Q: How does an antibody hold a surface crowded with carboxylates, which are costly to take out of water, and mixed with nonpolar patches? That is the problem at this site on the UPF0102 protein HZ996_01660, from Flavobacteriales.

The target is: MTHAQEFGRWGEDKATNFLARLGYEILERNWRGAEGEIDILARHENEMVVVEVKTRAEPVDGDEYIRDAQAHRLLDAAEFWMEKRNLEAELRCDLILVIGNSENYRIKHIQDAWRGGPQEL

The starting antibody Fv is: VH: QVQLVQSGAEVKKPGASVKVSCKASGYIFSHYRISWVRQAPGQGLEWMGWILPYRGKTSYNQKLQGRVTMTTDTSTSTAYMELRSLRSDDTAVYYCARLPSQGKSAKAYWGQGTLVTVSS VL: DIVMTQSPDSLAVSLGERATINCKSSQSLFNDVLKKNILTWYQQKPGQPPKLLIYWASTRASGVPDRFSGSGSGTDFTLTISSLQAEDVAVYYCQSSQINSITFGQGTKLEIK

Folding the sequences together gives this model.
């Protein structure tokens, strides 16, 4: 495992723990469907939440949203996950930024980080 | 505030087709399934199917024997239900509805209903 | 497909008395992801679309009077009106919901005795 892979996994662990402490039920981590991958799939207050995690040593401008193409892949993957479980639910796409290192880091949770519409292709 | 407004009543002959419209407002049209539910006079509710506008995905009640087609026009936020090869026992009030989802506090929204009368 | 069976088909109850309507499904309605029974109750008055009363078997929808309650789990569910009012005369439907199959019970007509 490379240092970059270890850094990314560290960030996902921090994001997972952060969400769990806020009362999110973690349903999946690093789930791979036919349509794409989901970093974290969670349930919170009866809402289904797909979470993208970005881990950075320093803040990056433009990091605070999910691009439409990625959002579509995340939504399709989550719809597939739910359909296999006979579940119909609204999805929210969240972004978690984990910024820093193991000794000094912060977390920014951006709820509903995607605004693409029905015509977004 | 969510609204579903349906087209007006129709009178049809057996063998014809009917297409009922349902114009949605007050929410993001593409993100929610719209179901069609019918009710014959003095009878219970019968689910006909749903459409998810996002990808035009549909699911139909098999009892309708492939006679139903559901479509949407996302540019007008309008859902359509077409029932073909009409029979007299297709006389009913046809509703479009956003039925309660399973993942949030449930809300239900129903159109006002469209009476379709099939008679010779 | 899930078969939903209500009982009784019709019911006459005196004002102020308790009304009980049962609904049975051919399969369990418990969803393991949500940890909820996905069972819905509607009230329908003549000439009107159905009105949502209860979702997740026991949760009252907004604006629904406290006299309405839902109970049950798995395959057996009950709608209770604790003190019948004149405006409660209606047909009541239970509904199961799976992503590709939505099924209503046949309805229970509630009248004032």
């Amino acid at each position: 495992m490379t240092h970059a892979q270890e850094f990314g996994r560290w960030g996902e662990d921090k994001a997972t723990n952060f969400l769990a402490r806020l009362g999110y039920e973690i349903l999946e981590r690093n789930w791979r469907g036919a349509e794409g991958e989901i970093d974290i799939l969670a349930r919170h207050e009866n809402e289904m939440v797909v979470v993208e995690v970005k881990t950075r040593a320093e803040p990056v401008d433009g990091d605070e949203y999910i691009r439409d193409a990625q959002a579509h892949r995340l939504l399709d993957a989550a719809e597939f996950w739910m359909e296999k479980r006979n579940l119909e639910a609204e999805l929210r796409c969240d972004l978690i930024l984990v910024i820093g290192n193991s000794e000094n880091y912060r977390i920014k949770h951006i709820q509903d980080a995607w605004r693409g519409g029905p015509q977004e292709l | 505030q969510v609204q579903l407004v349906q087209s007006g009543a129709e009178v049809k002959k057996p063998g014809a087709s009917v297409k009922v419209s349902c114009k949605a407002s007050g929410y993001i049209f593409s993100h929610y399934r719209i179901s069609w539910v019918r009710q014959a006079p003095g009878q219970g509710l019968e689910w006909m199917g749903w459409i998810l506008p996002y990808r035009g995905k549909t699911s139909y009640n098999q009892k309708l024997q492939g006679r139903v087609t559901m479509t949407t026009d996302t540019s007008t936020s309008t859902a359509y239900m077409e029932l073909r090869s009409l029979r007299s026992d297709d006389t009913a009030v046809y509703y479009c509805a956003r039925l309660p989802s399973q993942g949030k506090s449930a809300k239900a929204y129903w159109g006002q209903g469209t009476l379709v009368t099939v008679s010779s | 497909d899930i078969v939903m069976t209500q009982s009784p088909d019709s019911l006459a109850v005196s004002l102020g008395e308790r009304a009980t309507i049962n609904c049975k499904s051919s399969q369990s309605l418990f969803n393991d992801v949500l940890k909820k029974n996905i069972l819905t109750w509607y009230q329908q008055k003549p000439g009107q679309p159905p009105k949502l009363l209860i979702y997740w078997a026991s949760t009252r929808a907004s604006g629904v009077p406290d006299r309405f309650s839902g109970s049950g789990s798995g395959t057996d569910f009950t709608l209770t009106i604790s003190s019948l009012q004149a405006e409660d005369v209606a047909v009541y439907y239970c509904q199961s919901s799976q992503i590709n199959s939505i099924t209503f019970g046949q309805g229970t007509k509630l009248e004032i005795k």

A: Every structure here, and every gain, loss or tie, is a computed estimate rather than a measurement. Numbering is sequential along each chain. Binder residues are marked heavy or light, and unmarked residues are the target's. Each step is made on, and compared with, the best design so far, called the reference.

Q: What does heavy G103Y do?

A: It is predicted to bind far worse. The glycine, in CDR-H3, grazes N46, E88, A89 and E90, while the tyrosine variant has no reliable placement on the target. There may be no room for a ring here.

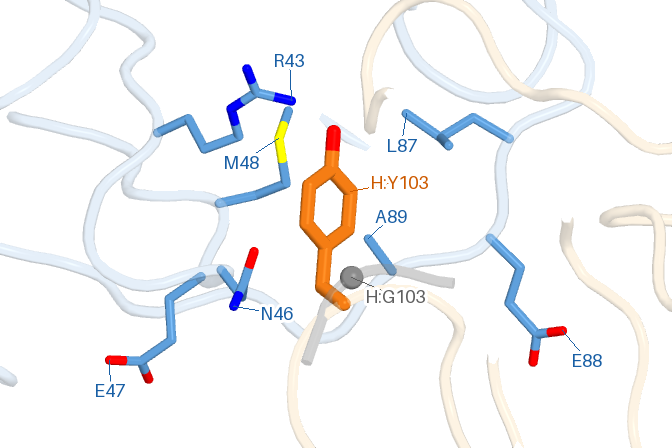
Heavy G103Y, with the old residue in gray, the new in orange and target residues including N46, E88 and A89 in blue. Each close-up shows one of several predicted models, with close polar atoms joined by dashes; the text follows the consensus of the predictions, so the two can differ.

Q: And light V33P with light L34N?

A: The pair is computed to be strongly unfavorable. In CDR-L1, light V33 rests against W81 and L87 and makes a backbone hydrogen bond to R43, while light L34 also covers L87. No convincing complex remains. Proline may distort the loop, or asparagine may suit the nonpolar patch poorly.

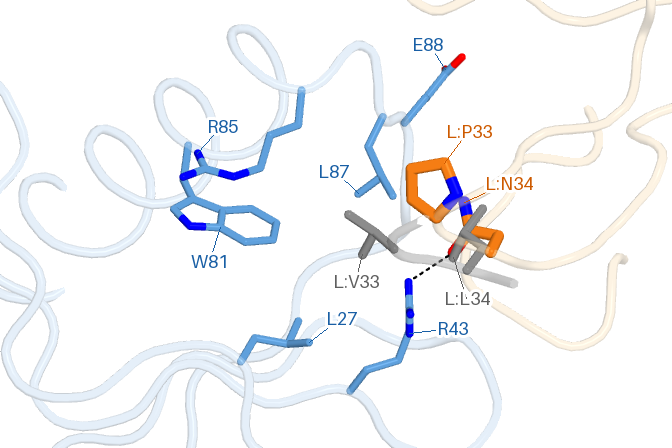
Light V33P and L34N near target R43, W81 and L87.

Q: What about heavy Y54S with heavy G103T?

A: That variant is much less likely to bind, by the model. Heavy Y54, in CDR-H2, starts with a hydrogen bond to D76, but the new contacts are too uncertain to describe. Crowding at heavy 103 is again plausible, though either change could be responsible.

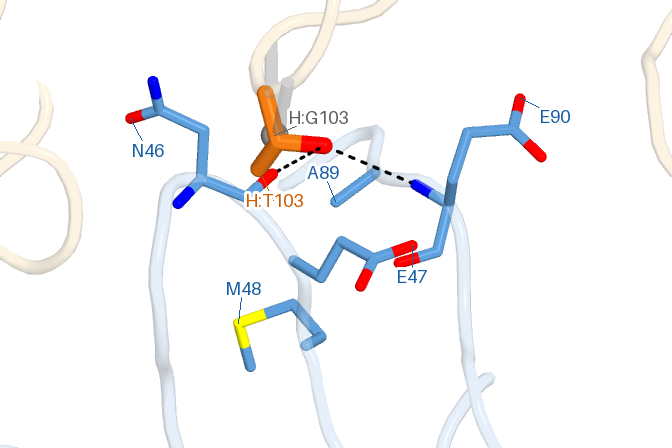
Heavy G103T near target N46, A89 and E90.

Q: How do heavy S30T and H31R fare together?

A: They are predicted to bind better, and this design becomes the reference. In CDR-H1, threonine brushes P118 as serine does. Histidine has no lasting contact, whereas arginine just reaches D112 and R115. Elsewhere, heavy Q102 loses a hydrogen bond to the E88 backbone. Added positive charge may suit the acidic surface, but such faint contacts explain little.

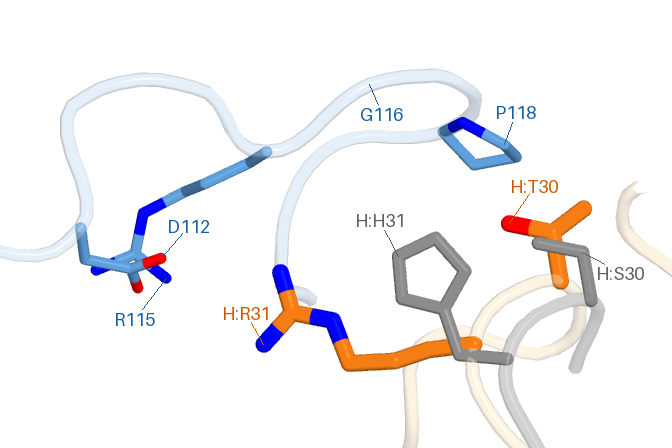
Heavy S30T and H31R near target D112, R115 and P118.

Q: What happens with heavy R33K?

A: It is computed to be unfavorable. This CDR-H1 arginine forms salt bridges with E79 and E88 and lies against E88; lysine keeps only the E88 bridge. Heavy K57 also loses its bridge to E83, although hydrogen bonds appear elsewhere. Arginine's broad guanidinium group probably engages these acids better.

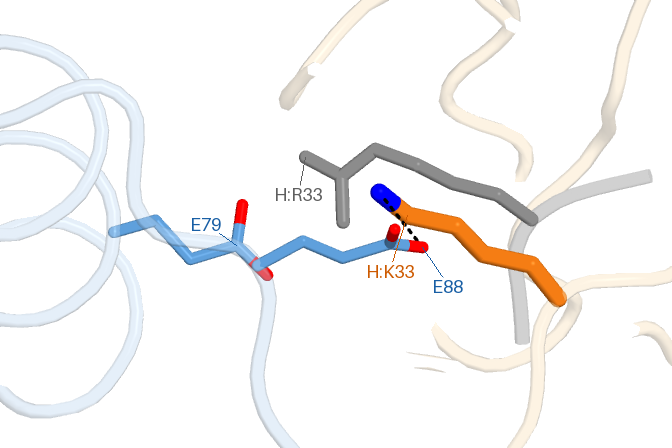
Heavy R33K with target E79 and E88.

Q: And light N31F with light Q98V?

A: Predicted binding is far worse. Light N31 skims R85, N86 and L87, and light Q98, in CDR-L3, leans on N86. With both amides replaced by nonpolar groups, the model finds no dependable arrangement. This step cannot separate their effects.

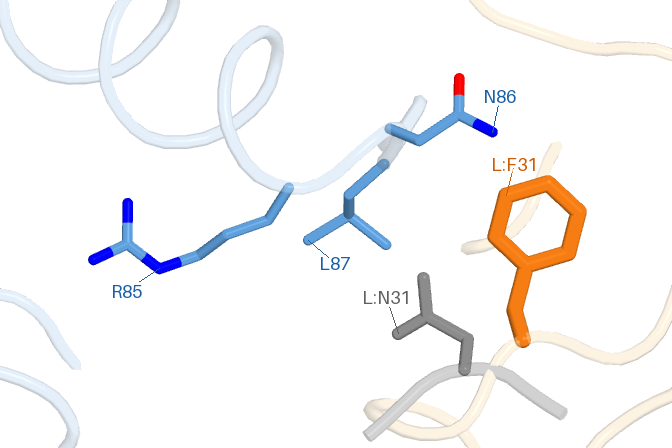
Light N31F beside target R85, N86 and L87.

Q: What comes of heavy Y32T?

A: It is predicted to bind about as well, so the reference stays. The CDR-H1 tyrosine presses on E90 and hydrogen-bonds to it, while threonine hardly reaches it. New contacts from heavy R31 to W114 and R115, and from heavy Y54 to the H72 backbone, may compensate.

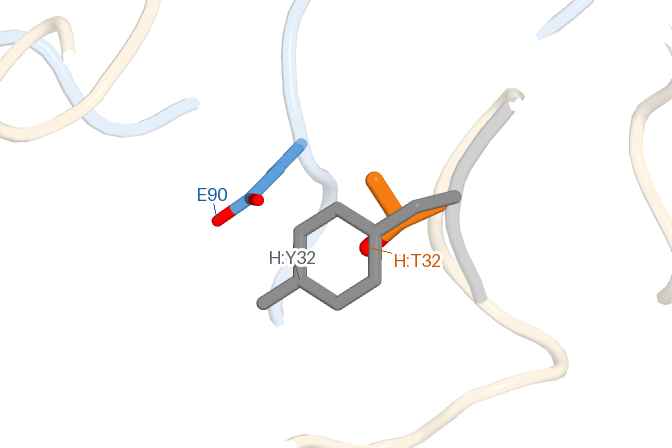
Heavy Y32T beside target E90.

Q: How about heavy Y54L with light N31W?

A: By the model, binding is much less likely. In the reference, heavy Y54 rests on H72 and light N31 sits at the edge of R85, N86 and L87; the variant cannot be placed with confidence. A ring at light 31 is again suspect, but losing the tyrosine may matter too.

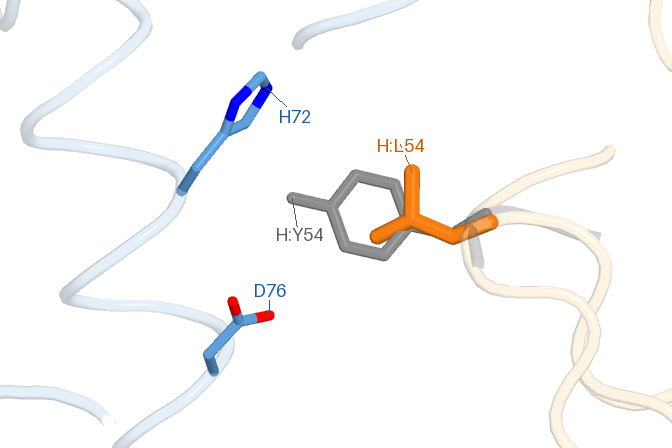
Heavy Y54L, laid onto the reference pose, near target H72 and D76.

Q: And heavy I28T with heavy Y32H?

A: The pair is computed to be neutral and is not kept. Threonine gives up the CDR-H1 isoleucine's glancing contacts with Q119 and E120. Histidine stays against E90 without the tyrosine's hydrogen bond, while heavy Q102 regains its bond to the E88 backbone. The tyrosine hydroxyl seems dispensable.

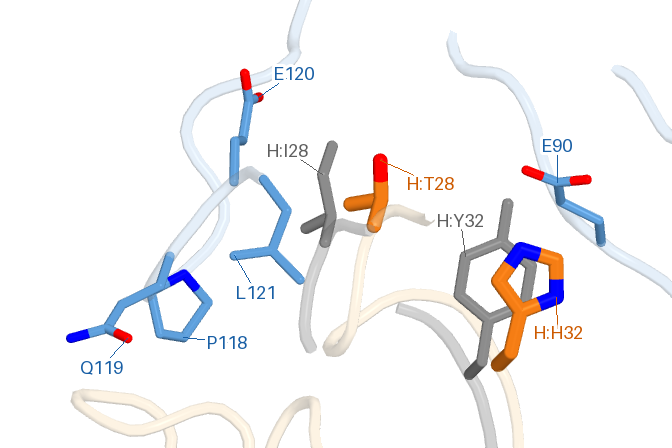
Heavy I28T and Y32H with target E90, Q119 and E120.

Q: What do heavy G26F and I28K do?

A: Predicted binding hardly moves, and the reference stands. Neither residue at heavy 26 holds a target contact. The lysine pairs with D112 and lies along L121, and heavy Q102 again recovers its bond to E88. Perhaps the new salt bridge only repays the cost of displacing water.

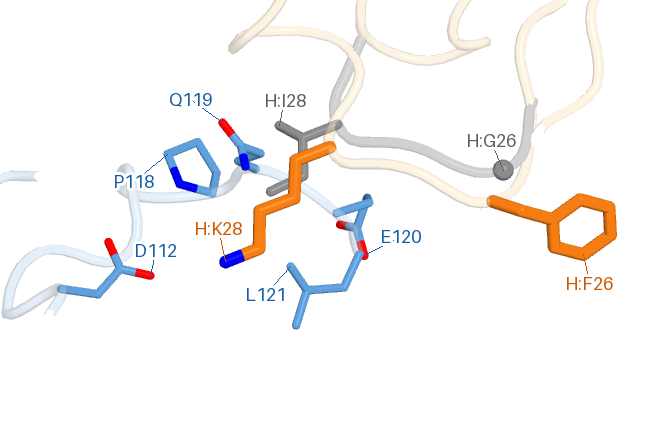
Heavy G26F and I28K with target D112, E120 and L121.

Q: What about heavy Y54R?

A: It is computed to be favorable and enters the reference. Where tyrosine only rests on H72, arginine hydrogen-bonds to H72, lies against H72, L75 and W114, and forms salt bridges with D76 and E79. E79 also trades heavy R33 for heavy R55, and light N31 gains a hydrogen bond to the N86 backbone. A long side chain with a charged tip seems to serve both the nonpolar patch and its neighboring acids.

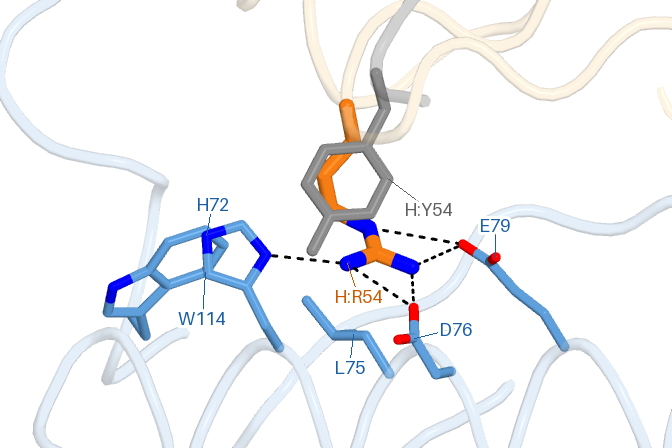
Heavy Y54R among target H72, L75, D76, E79 and W114.

Q: And heavy S105D with light L34V?

A: This variant is more likely to bind, by the model, and both changes carry forward. In CDR-H3, aspartate keeps serine's backbone hydrogen bond to E90 but loses its other contacts there. Valine stays on R43 and leaves L87. Heavy R31 now meets E90, and heavy Q102 gains a backbone bond to R43 while losing its side-chain bond to E88. The loops may settle differently, but the contacts do not clearly explain the gain.

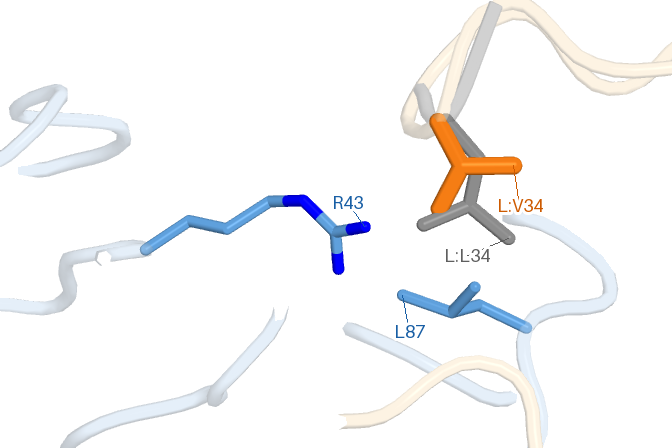
Light L34V with target R43 and L87.

Q: How does heavy R55K fare?

A: It is about equally likely to bind, by the model, so arginine stays. Lysine in this CDR-H2 position keeps the salt bridges to D76 and E79, losing the one to E35 and the close fit against D76. Positive charge near the helix may be what counts.

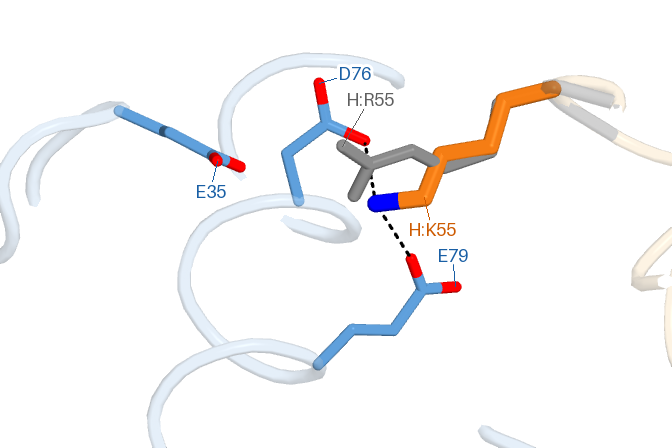
Heavy R55K with target E35, D76 and E79.

Q: What happens with heavy R33H and L52K?

A: The design is predicted to bind worse. Histidine still lies against E88, but a hydrogen bond replaces the salt bridge. In CDR-H2, leucine only grazes E79, whereas lysine bridges to E79 and E83; meanwhile heavy R55 loses E35 and E79. Losing heavy R33 may be the cost, or the lysine may compete with its neighbors for acids.

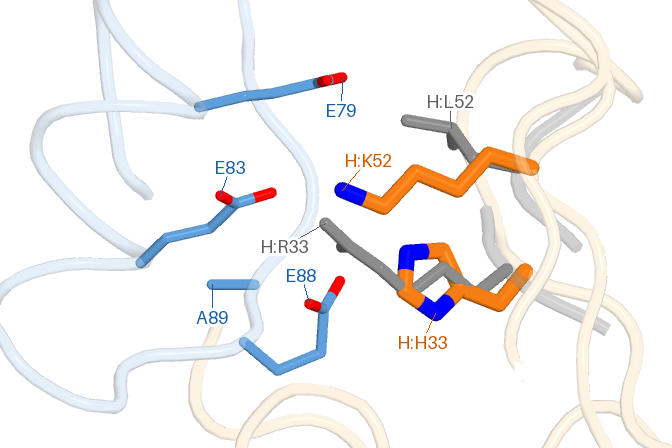
Heavy R33H and L52K with target E79, E83 and E88.

Q: And heavy T30Q?

A: The computed effect is neutral, leaving the reference in place. Both residues hydrogen-bond to the G116 backbone, so either polar side chain seems adequate. Bonds from light I99 to N86 and light N100 to E83 disappear without evident cost.

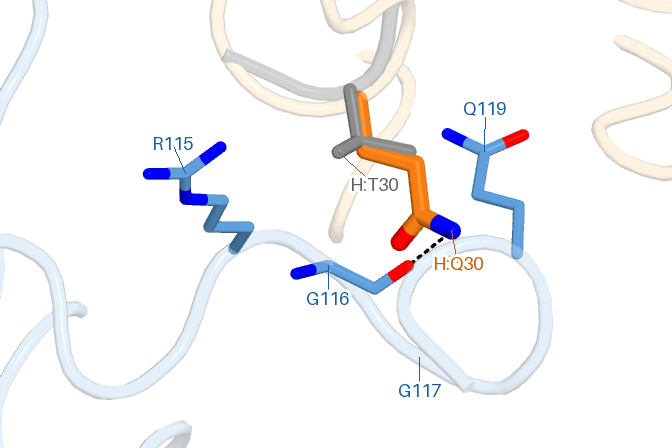
Heavy T30Q near target R115, G116 and G117.

Q: What does light Q98V do alone?

A: Predicted binding is essentially unchanged, and glutamine stays. Valine also sits against N86, although backbone bonds from heavy Q102 to R43 and light I99 to N86 are lost. This points to light N31F as the likelier problem in the earlier pair, though the reference now differs.

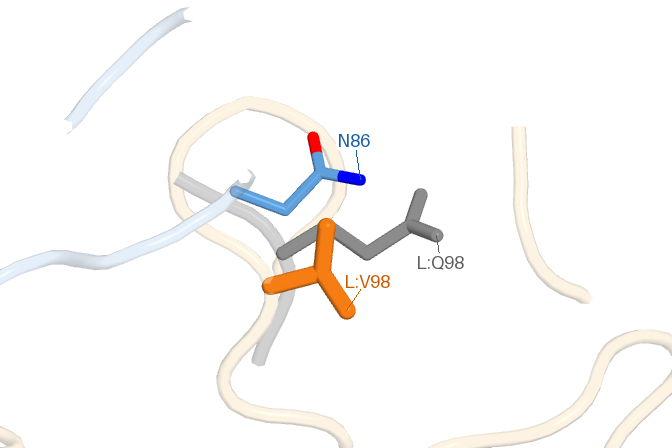
Light Q98V beside target N86.

Q: Which design ranks highest overall?

A: The one carrying heavy S30T, H31R, Y54R and S105D with light L34V. It is predicted to bind far better than the start, with a confidently modelled interface.

Its sequence is: VH: QVQLVQSGAEVKKPGASVKVSCKASGYIFTRYRISWVRQAPGQGLEWMGWILPRRGKTSYNQKLQGRVTMTTDTSTSTAYMELRSLRSDDTAVYYCARLPSQGKDAKAYWGQGTLVTVSS VL: DIVMTQSPDSLAVSLGERATINCKSSQSLFNDVVKKNILTWYQQKPGQPPKLLIYWASTRASGVPDRFSGSGSGTDFTLTISSLQAEDVAVYYCQSSQINSITFGQGTKLEIK

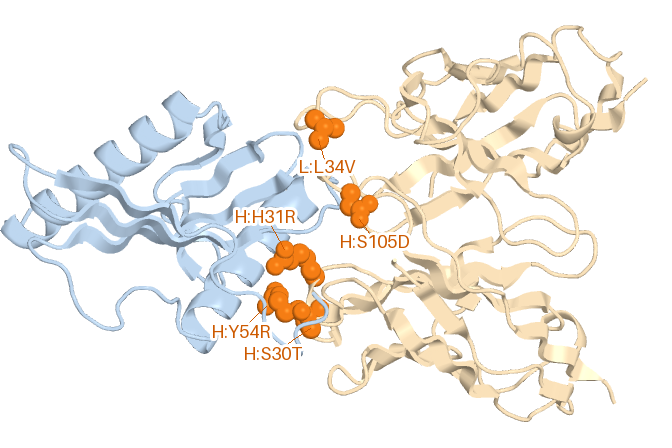
The final complex, with the target pale blue, the binder pale orange and side chains that differ from the start as orange spheres.

Q: So what does this target want from a binder?

A: The predictions favor positive side chains placed against its acids: arginine at heavy 54 for D76, E79 and the adjoining nonpolar patch, arginine at heavy 33 for E88, and arginine or lysine at heavy 55. Heavy R31, K57 and K104 pair with D112, E83 and E47 respectively, though no step isolates them. The CDR-H3 backbone hydrogen-bonds to N46, E88 and E90, while nonpolar light V33 covers W81 and L87.

Heavy 28, 30 and 32 and light 98 tolerate the replacements tried, and an extra salt bridge does not always help. The predictions favor keeping glycine at heavy 103 and, on the weaker evidence of paired changes, avoiding aromatic rings at light 31 and the proline and asparagine combination at light 33 and 34.